# A minibinder against a CENP-V/GFA domain-containing protein

Let's begin with the surface our binder covers: strands bearing aromatic and aliphatic side chains, bordered by loops rich in acidic residues. It belongs to a CENP-V/GFA domain-containing protein from Dothideomycetes.

Here is the target sequence: MAQSSDTTGPVTAACHCGAVKITVSRKPKEINECQCTLCRRYRAAWAYYDPTDVDVLVMNDTQPREYLWGDREIRFRFCGACGCVTHWRSVDEGGQEMGVNTRMMHPDLLRDANRKVDNEQLSVPLKSRDSAHPEDQARYL

And here is our 78-residue starting minibinder: HPVLAERLRLFRQIYREVRETGEPYEEVLERFRRRYGGRAAFSKNFQKDVREFFERFGPDASEEELEEFLDRIRERNR

This is the structural model for those sequences.
Amino acid sequence: MAQSSDTTGPVTAACHCGAVKITVSRKPKEINECQCTLCRRYRAAWAYYDPTDVDVLVMNDTQPREYLWGDREIRFRFCGACGCVTHWRSVDEGGQEMGVNTRMMHPDLLRDANRKVDNEQLSVPLKSRDSAHPEDQARYL
Amino acid sequence: HPVLAERLRLFRQIYREVRETGEPYEEVLERFRRRYGGRAAFSKNFQKDVREFFERFGPDASEEELEEFLDRIRERNR
Repeated sequence: MAQSSDTTGPVTAACHCGAVKITVSRKPKEINECQCTLCRRYRAAWAYYDPTDVDVLVMNDTQPREYLWGDREIRFRFCGACGCVTHWRSVDEGGQEMGVNTRMMHPDLLRDANRKVDNEQLSVPLKSRDSAHPEDQARYL
Repeated sequence: HPVLAERLRLFRQIYREVRETGEPYEEVLERFRRRYGGRAAFSKNFQKDVREFFERFGPDASEEELEEFLDRIRERNR
């Protein structure tokens, strides 16, 4: 098969430099675009899987890095070489859910996915410049 | 936070079910744990927050009290 976008079998995602490769058991059916301050900056688009359906391979002795904030329950993993955010894992090792950043997949694999925009943590809009002090602007970011 | 929205939706569902059924929140929470316990949204912190809410405000807490409590969870994870 020249293209994998039309198959029901495993599909592959990778960071830009190729050091982190992810194989999932099936292409995404649903994509969640979280709008929180962190995921907005990543421009992440999450597909959720049971970890047993996901294989993460790190090549070239690259050490993936991770970021945690807030309640520190989610490990956001990114390639130590090129910086791409590839996936997240729960700190709770018993969890049956993880996220793969579909920005790491060929766009043809995403054509049929149902996209959801998650607005629960939208950034606060800038409503008036006359009332906003510079030191207050950080909370809108 | 890739699972916070789902977490808050589950919290609201538990709140509504406690109010509608009159059951102790522990029984409702256990039913939700059996159904959703594998999801990242249904974490140990989620369960702790549900217990804290009902122990602080009781089963007759208003929707306003619920939403104020959920706002604190959002702020913790901003």

The binder's N-terminal loop lies on the target's hydrophobic patch of W46, I74, F76 and W88, while its helices meet target D71, E73 and E120. All structures and outcomes here are computed estimates that experiments would have to confirm. Each substitution is made in the best design so far and judged against it.

## A40L

Assuming the binder acquires A40L, we expect a less stable complex. This loop alanine rests on target W88, and its backbone hydrogen-bonds to target E97. Leucine keeps both contacts and also reaches target I74, so the contacts don't explain the loss. Perhaps the loop accommodates bulk poorly.

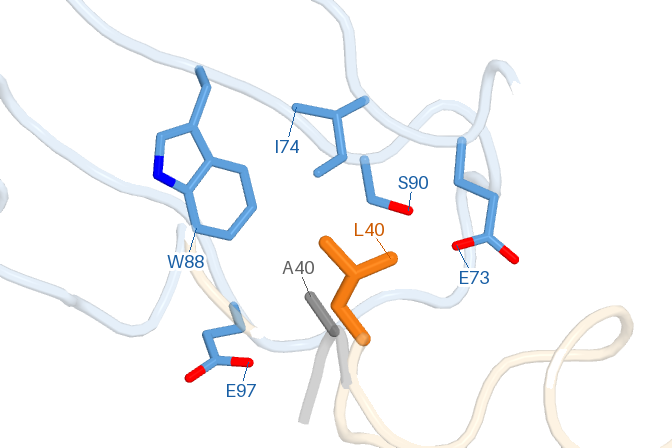
A40L near target I74, W88 and E97, with the old side chain gray, the new one orange and target residues blue. These views use one predicted model apiece and draw its polar contacts as dashes; the text counts only contacts that most of the models share.

## R76M

Introduced into helix 4, R76M has little effect on predicted binding. Methionine still lies against target D71 but cannot form arginine's salt bridge. Binder R7 picks up a bridge to D71, which may compensate. We keep R76.

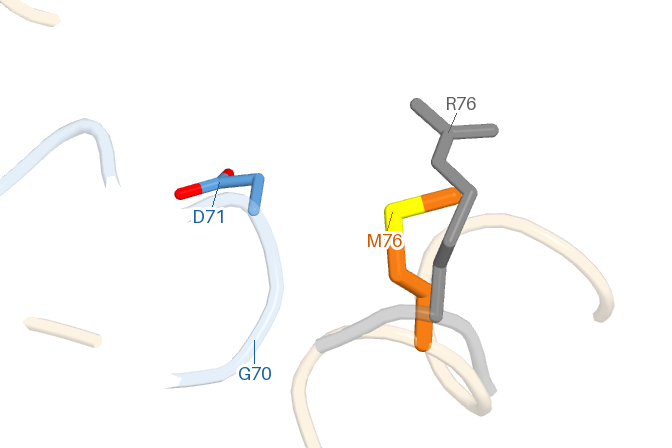
R76M beside target G70 and D71.

## L4K

If L4K is made, the binder is predicted to bind about equally well. Leucine in helix 1 leans on target Q121, whereas lysine only grazes target E120 and Q121, forming no salt bridge. Leucine stays.

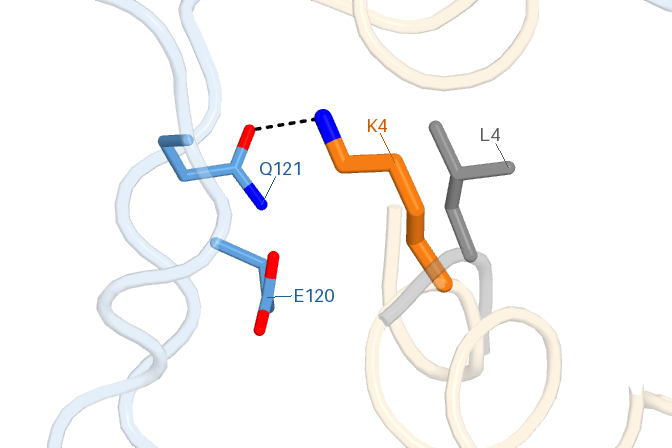
L4K with target E120 and Q121.

## A40R

With A40R, modelled engagement of the target falls sharply. Arginine retains the contact with target W88, reaches Y48 and forms a salt bridge with E97. But the backbone hydrogen bond to E97 disappears, as does binder S43's bond to target E73, suggesting that the long side chain displaces the loop.

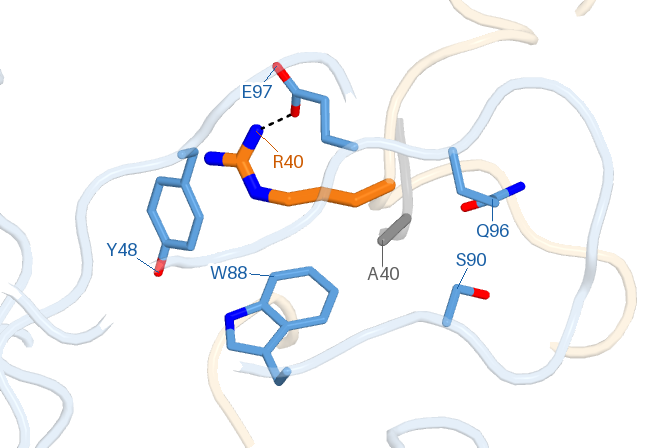
A40R among target Y48, W88 and E97.

## N45F

Give the binder N45F, and the computed complex is about as stable as before. This helix 3 position loses its hydrogen bond to target E73, stays against that residue and gains contact with target V91. It looks like an even trade, and we keep asparagine.

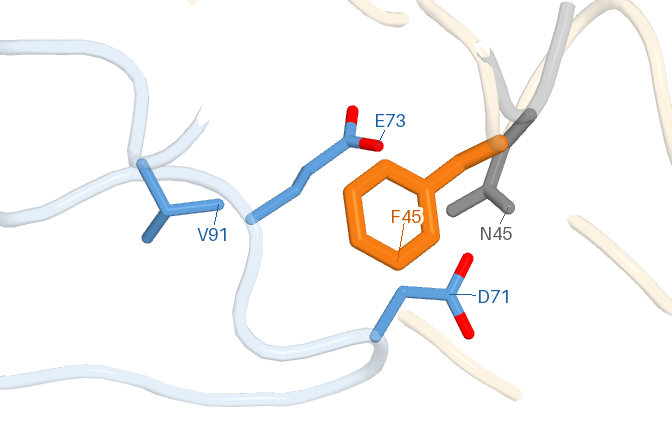
N45F near target E73 and V91.

## P2K

In the N-terminal loop, P2K impairs predicted binding. Proline nestles among target W46, I74, F76 and W88, with a backbone hydrogen bond to Y48. Lysine instead lies along target Y48 and E97, and its salt bridge to E97 apparently cannot repay the lost hydrophobic contact.

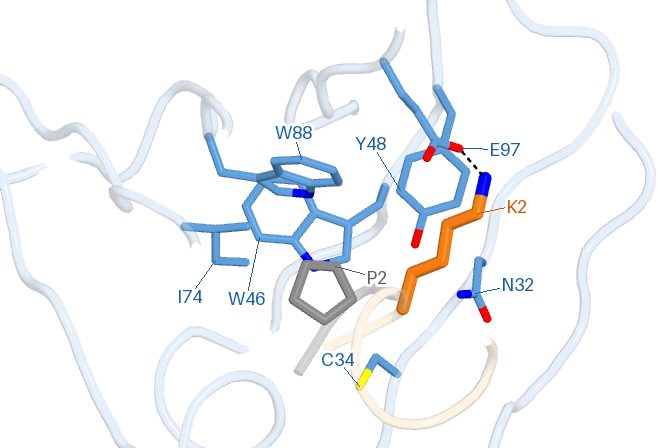
P2K with target W46, Y48, I74, W88 and E97.

## A40K

If we make A40K, we expect weaker binding. Lysine keeps alanine's contacts and adds others, including a salt bridge to target E73 and a hydrogen bond to target S90. Yet binder G38 loses its backbone bond to target Q96. Again, a larger residue seems to disturb this loop.

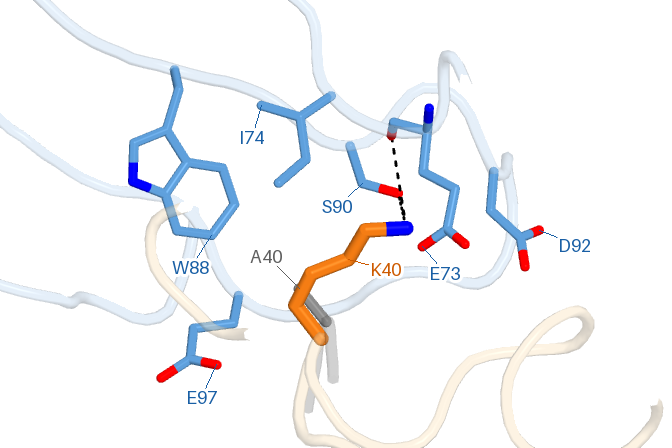
A40K among target E73, W88, S90 and E97.

## P2V

P2V reduces modelled engagement relative to the best design so far. Valine touches the same hydrophobic residues as proline and keeps the bond to target Y48, although binder R78 loses its backbone bond to target W69. The local contacts offer no explanation, but proline's ring may help by restraining the backbone.

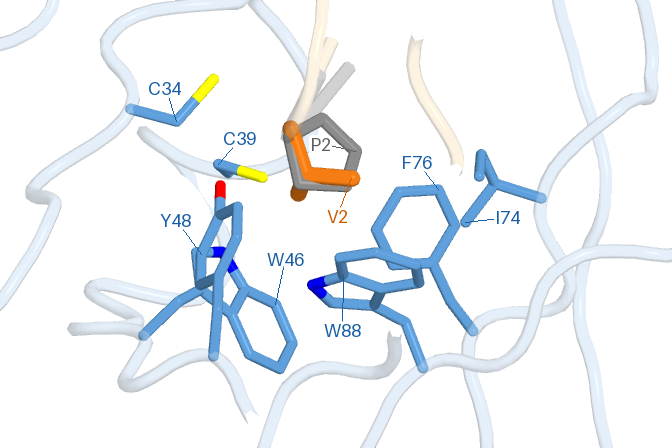
P2V against target W46, I74, F76 and W88.

## R12K

With R12K, the complex is predicted to be about as stable as before. Either side chain reaches from helix 1 to form a salt bridge with target E120, so the two seem interchangeable here. We stay with the starting design.

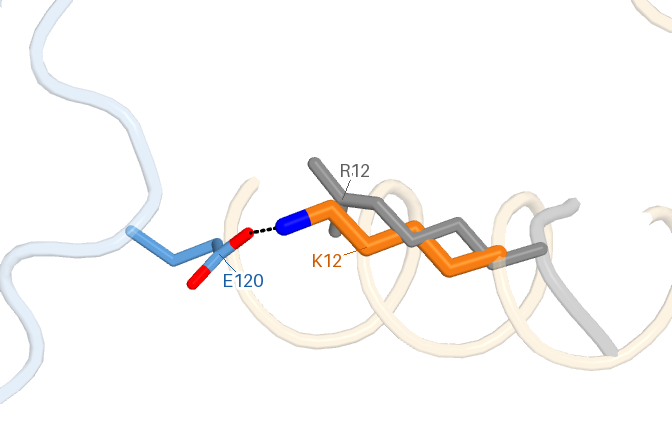
R12K facing target E120.

## A5H

Introduced into helix 1, A5H improves predicted binding. Alanine simply rests against target E120, while histidine also hydrogen-bonds to it and touches target D118. Binder R74 and E75 gain hydrogen bonds to target Q121 and Y140, respectively. These gains plausibly outweigh the loss of binder R12's salt bridge, and we carry A5H forward.

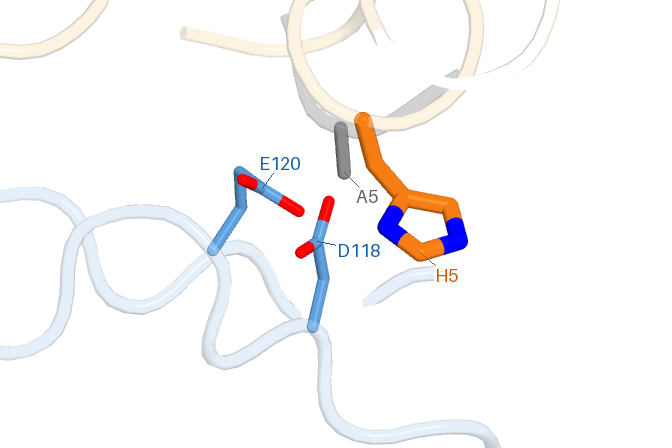
A5H beside target D118 and E120.

## R78N

If R78N is added, the binder is expected to bind better. In the best design so far, this C-terminal arginine lies against target Y140 and bonds to the backbone of target L122. Asparagine instead hydrogen-bonds with target T37, Q121 and R139, using its backbone and side chain. A compact amide may fit these polar groups more comfortably. We keep it alongside A5H.

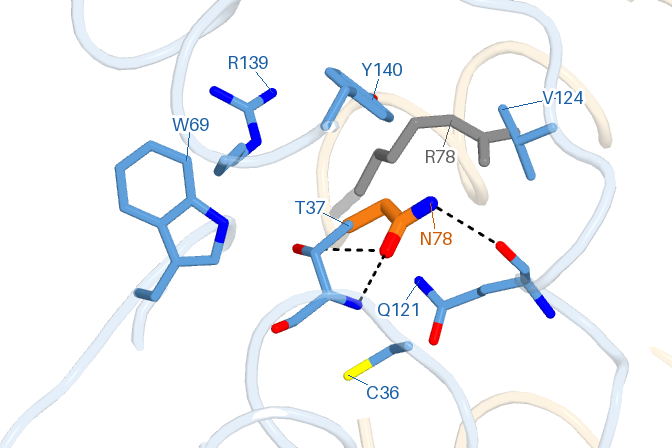
R78N among target T37, Q121, R139 and Y140.

## R7K

R7K raises modelled engagement of the target. Lysine in helix 1 preserves arginine's salt bridge to target E73, so that contact alone doesn't explain the gain. Elsewhere, binder K44 now touches target D92 and makes a backbone hydrogen bond to it, which may contribute. We continue with A5H+R7K+R78N.

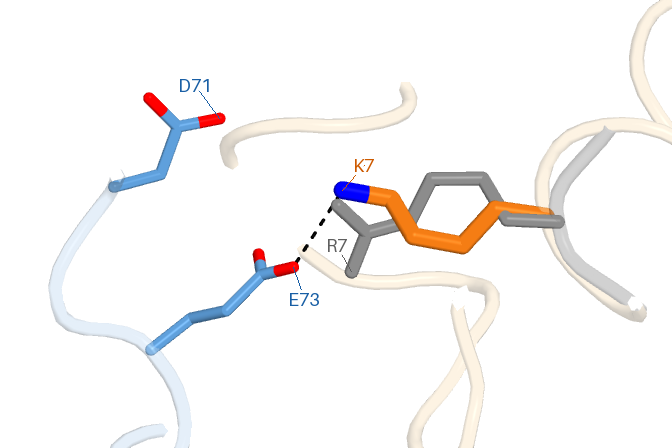
R7K near target D71 and E73.

## A40D

Assuming the binder acquires A40D, the predicted complex is far less stable. Aspartate bonds to the backbone of target Q96, but gives up alanine's contact with target W88 and its backbone bond to E97. It also puts a negative charge beside that glutamate, so repulsion probably compounds a poor fit.

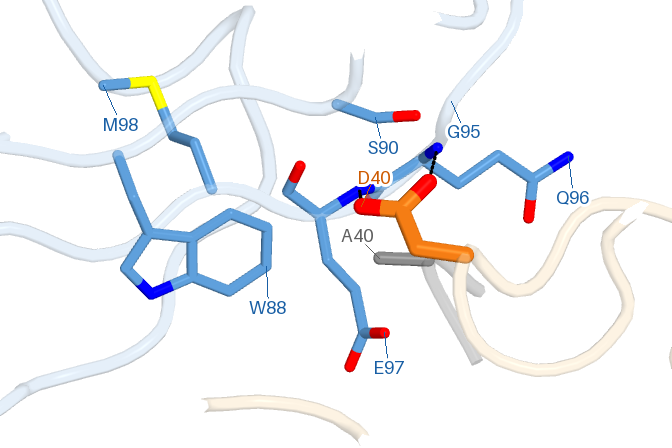
A40D with target W88, Q96 and E97.

## K7W

Placed in this binder, K7W impairs computed binding. Lysine's salt bridge to target E73 vanishes, and tryptophan finds no lasting partner. Binder H1 also loses its contacts with target E73 and I74. This acidic spot seems to prefer a positive charge to a bulky ring.

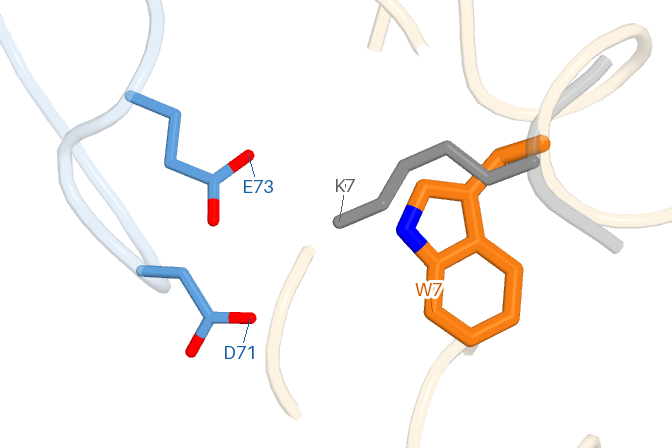
K7W beside target D71 and E73.

## L8Y

If L8Y is made, we expect the binder to bind worse. Tyrosine in helix 1 sits against target E120, as leucine does, but binder H5 loses its hold on E120 and binder R74 no longer nestles against it. The larger ring may crowd these neighbours.

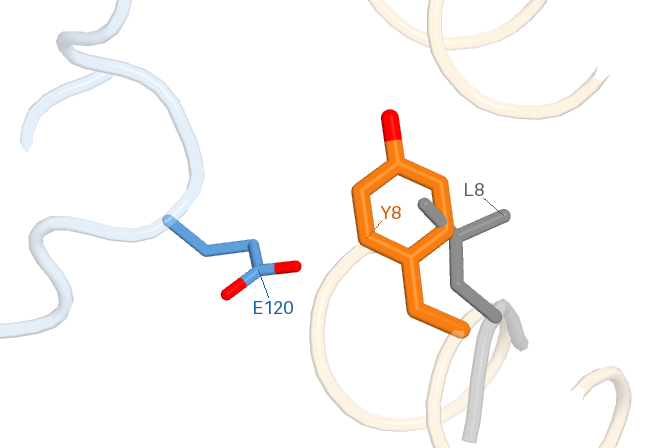
L8Y next to target E120.

## P2F

With P2F, predicted engagement is reduced. Phenylalanine touches target Y48, W88 and E97, giving up proline's contacts with W46, I74 and F76 and the backbone bond to Y48. Binder H1 and V3 take over part of the patch, suggesting that the N-terminus rearranges around an oversized ring.

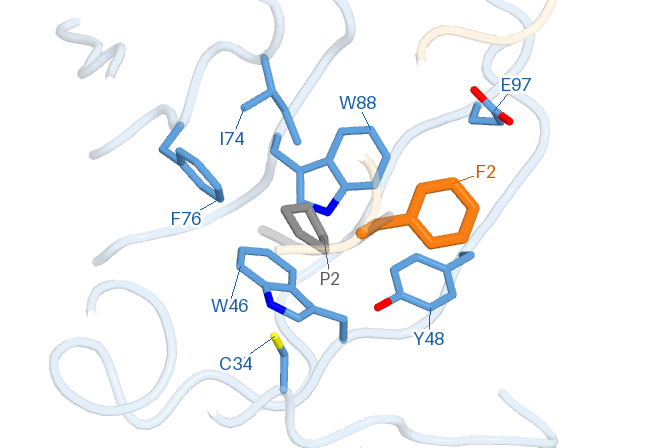
P2F among target W46, Y48, F76, W88 and E97.

## A5H+R7K+R78N

The best design overall carries A5H+R7K+R78N and is predicted to bind far better than the start, with a confidently modelled interface.

Here is its sequence: HPVLHEKLRLFRQIYREVRETGEPYEEVLERFRRRYGGRAAFSKNFQKDVREFFERFGPDASEEELEEFLDRIRERNN

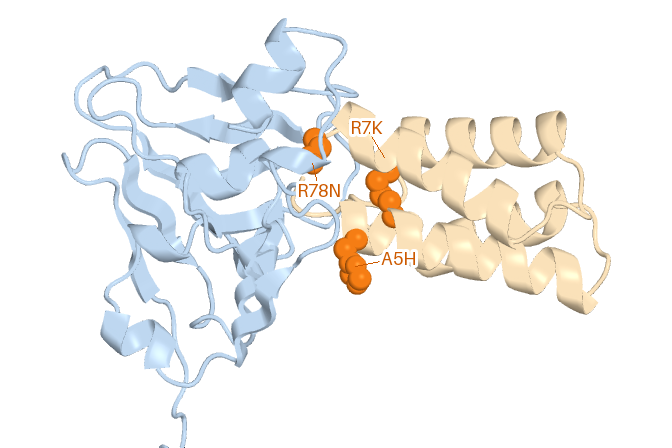
The whole final complex, with the target pale blue, the binder pale orange and the side chains of A5H+R7K+R78N as orange spheres.

So what does this target want? On the hydrophobic patch, the predictions favor proline at binder position 2, where even valine falls short. Beside target W88 and E97, they favor a small alanine at position 40, in a loop that bonds to the target through its backbone.

Around the patch, they favor polar partners: histidine at binder position 5 for target E120, lysine at 7 for target E73, and asparagine at 78 for target T37, Q121 and R139. Binder L8, R74 and N77 add contacts along the acidic loops, though the latter two go untested. Positions 4, 12, 45 and 76 each tolerate the one alternative tried.

The predictions argue against large aromatic rings at binder positions 2, 7 and 8, and against enlarging position 40, above all with arginine or aspartate. At positions 2 and 40, a snug fit appears to matter more than an extra salt bridge.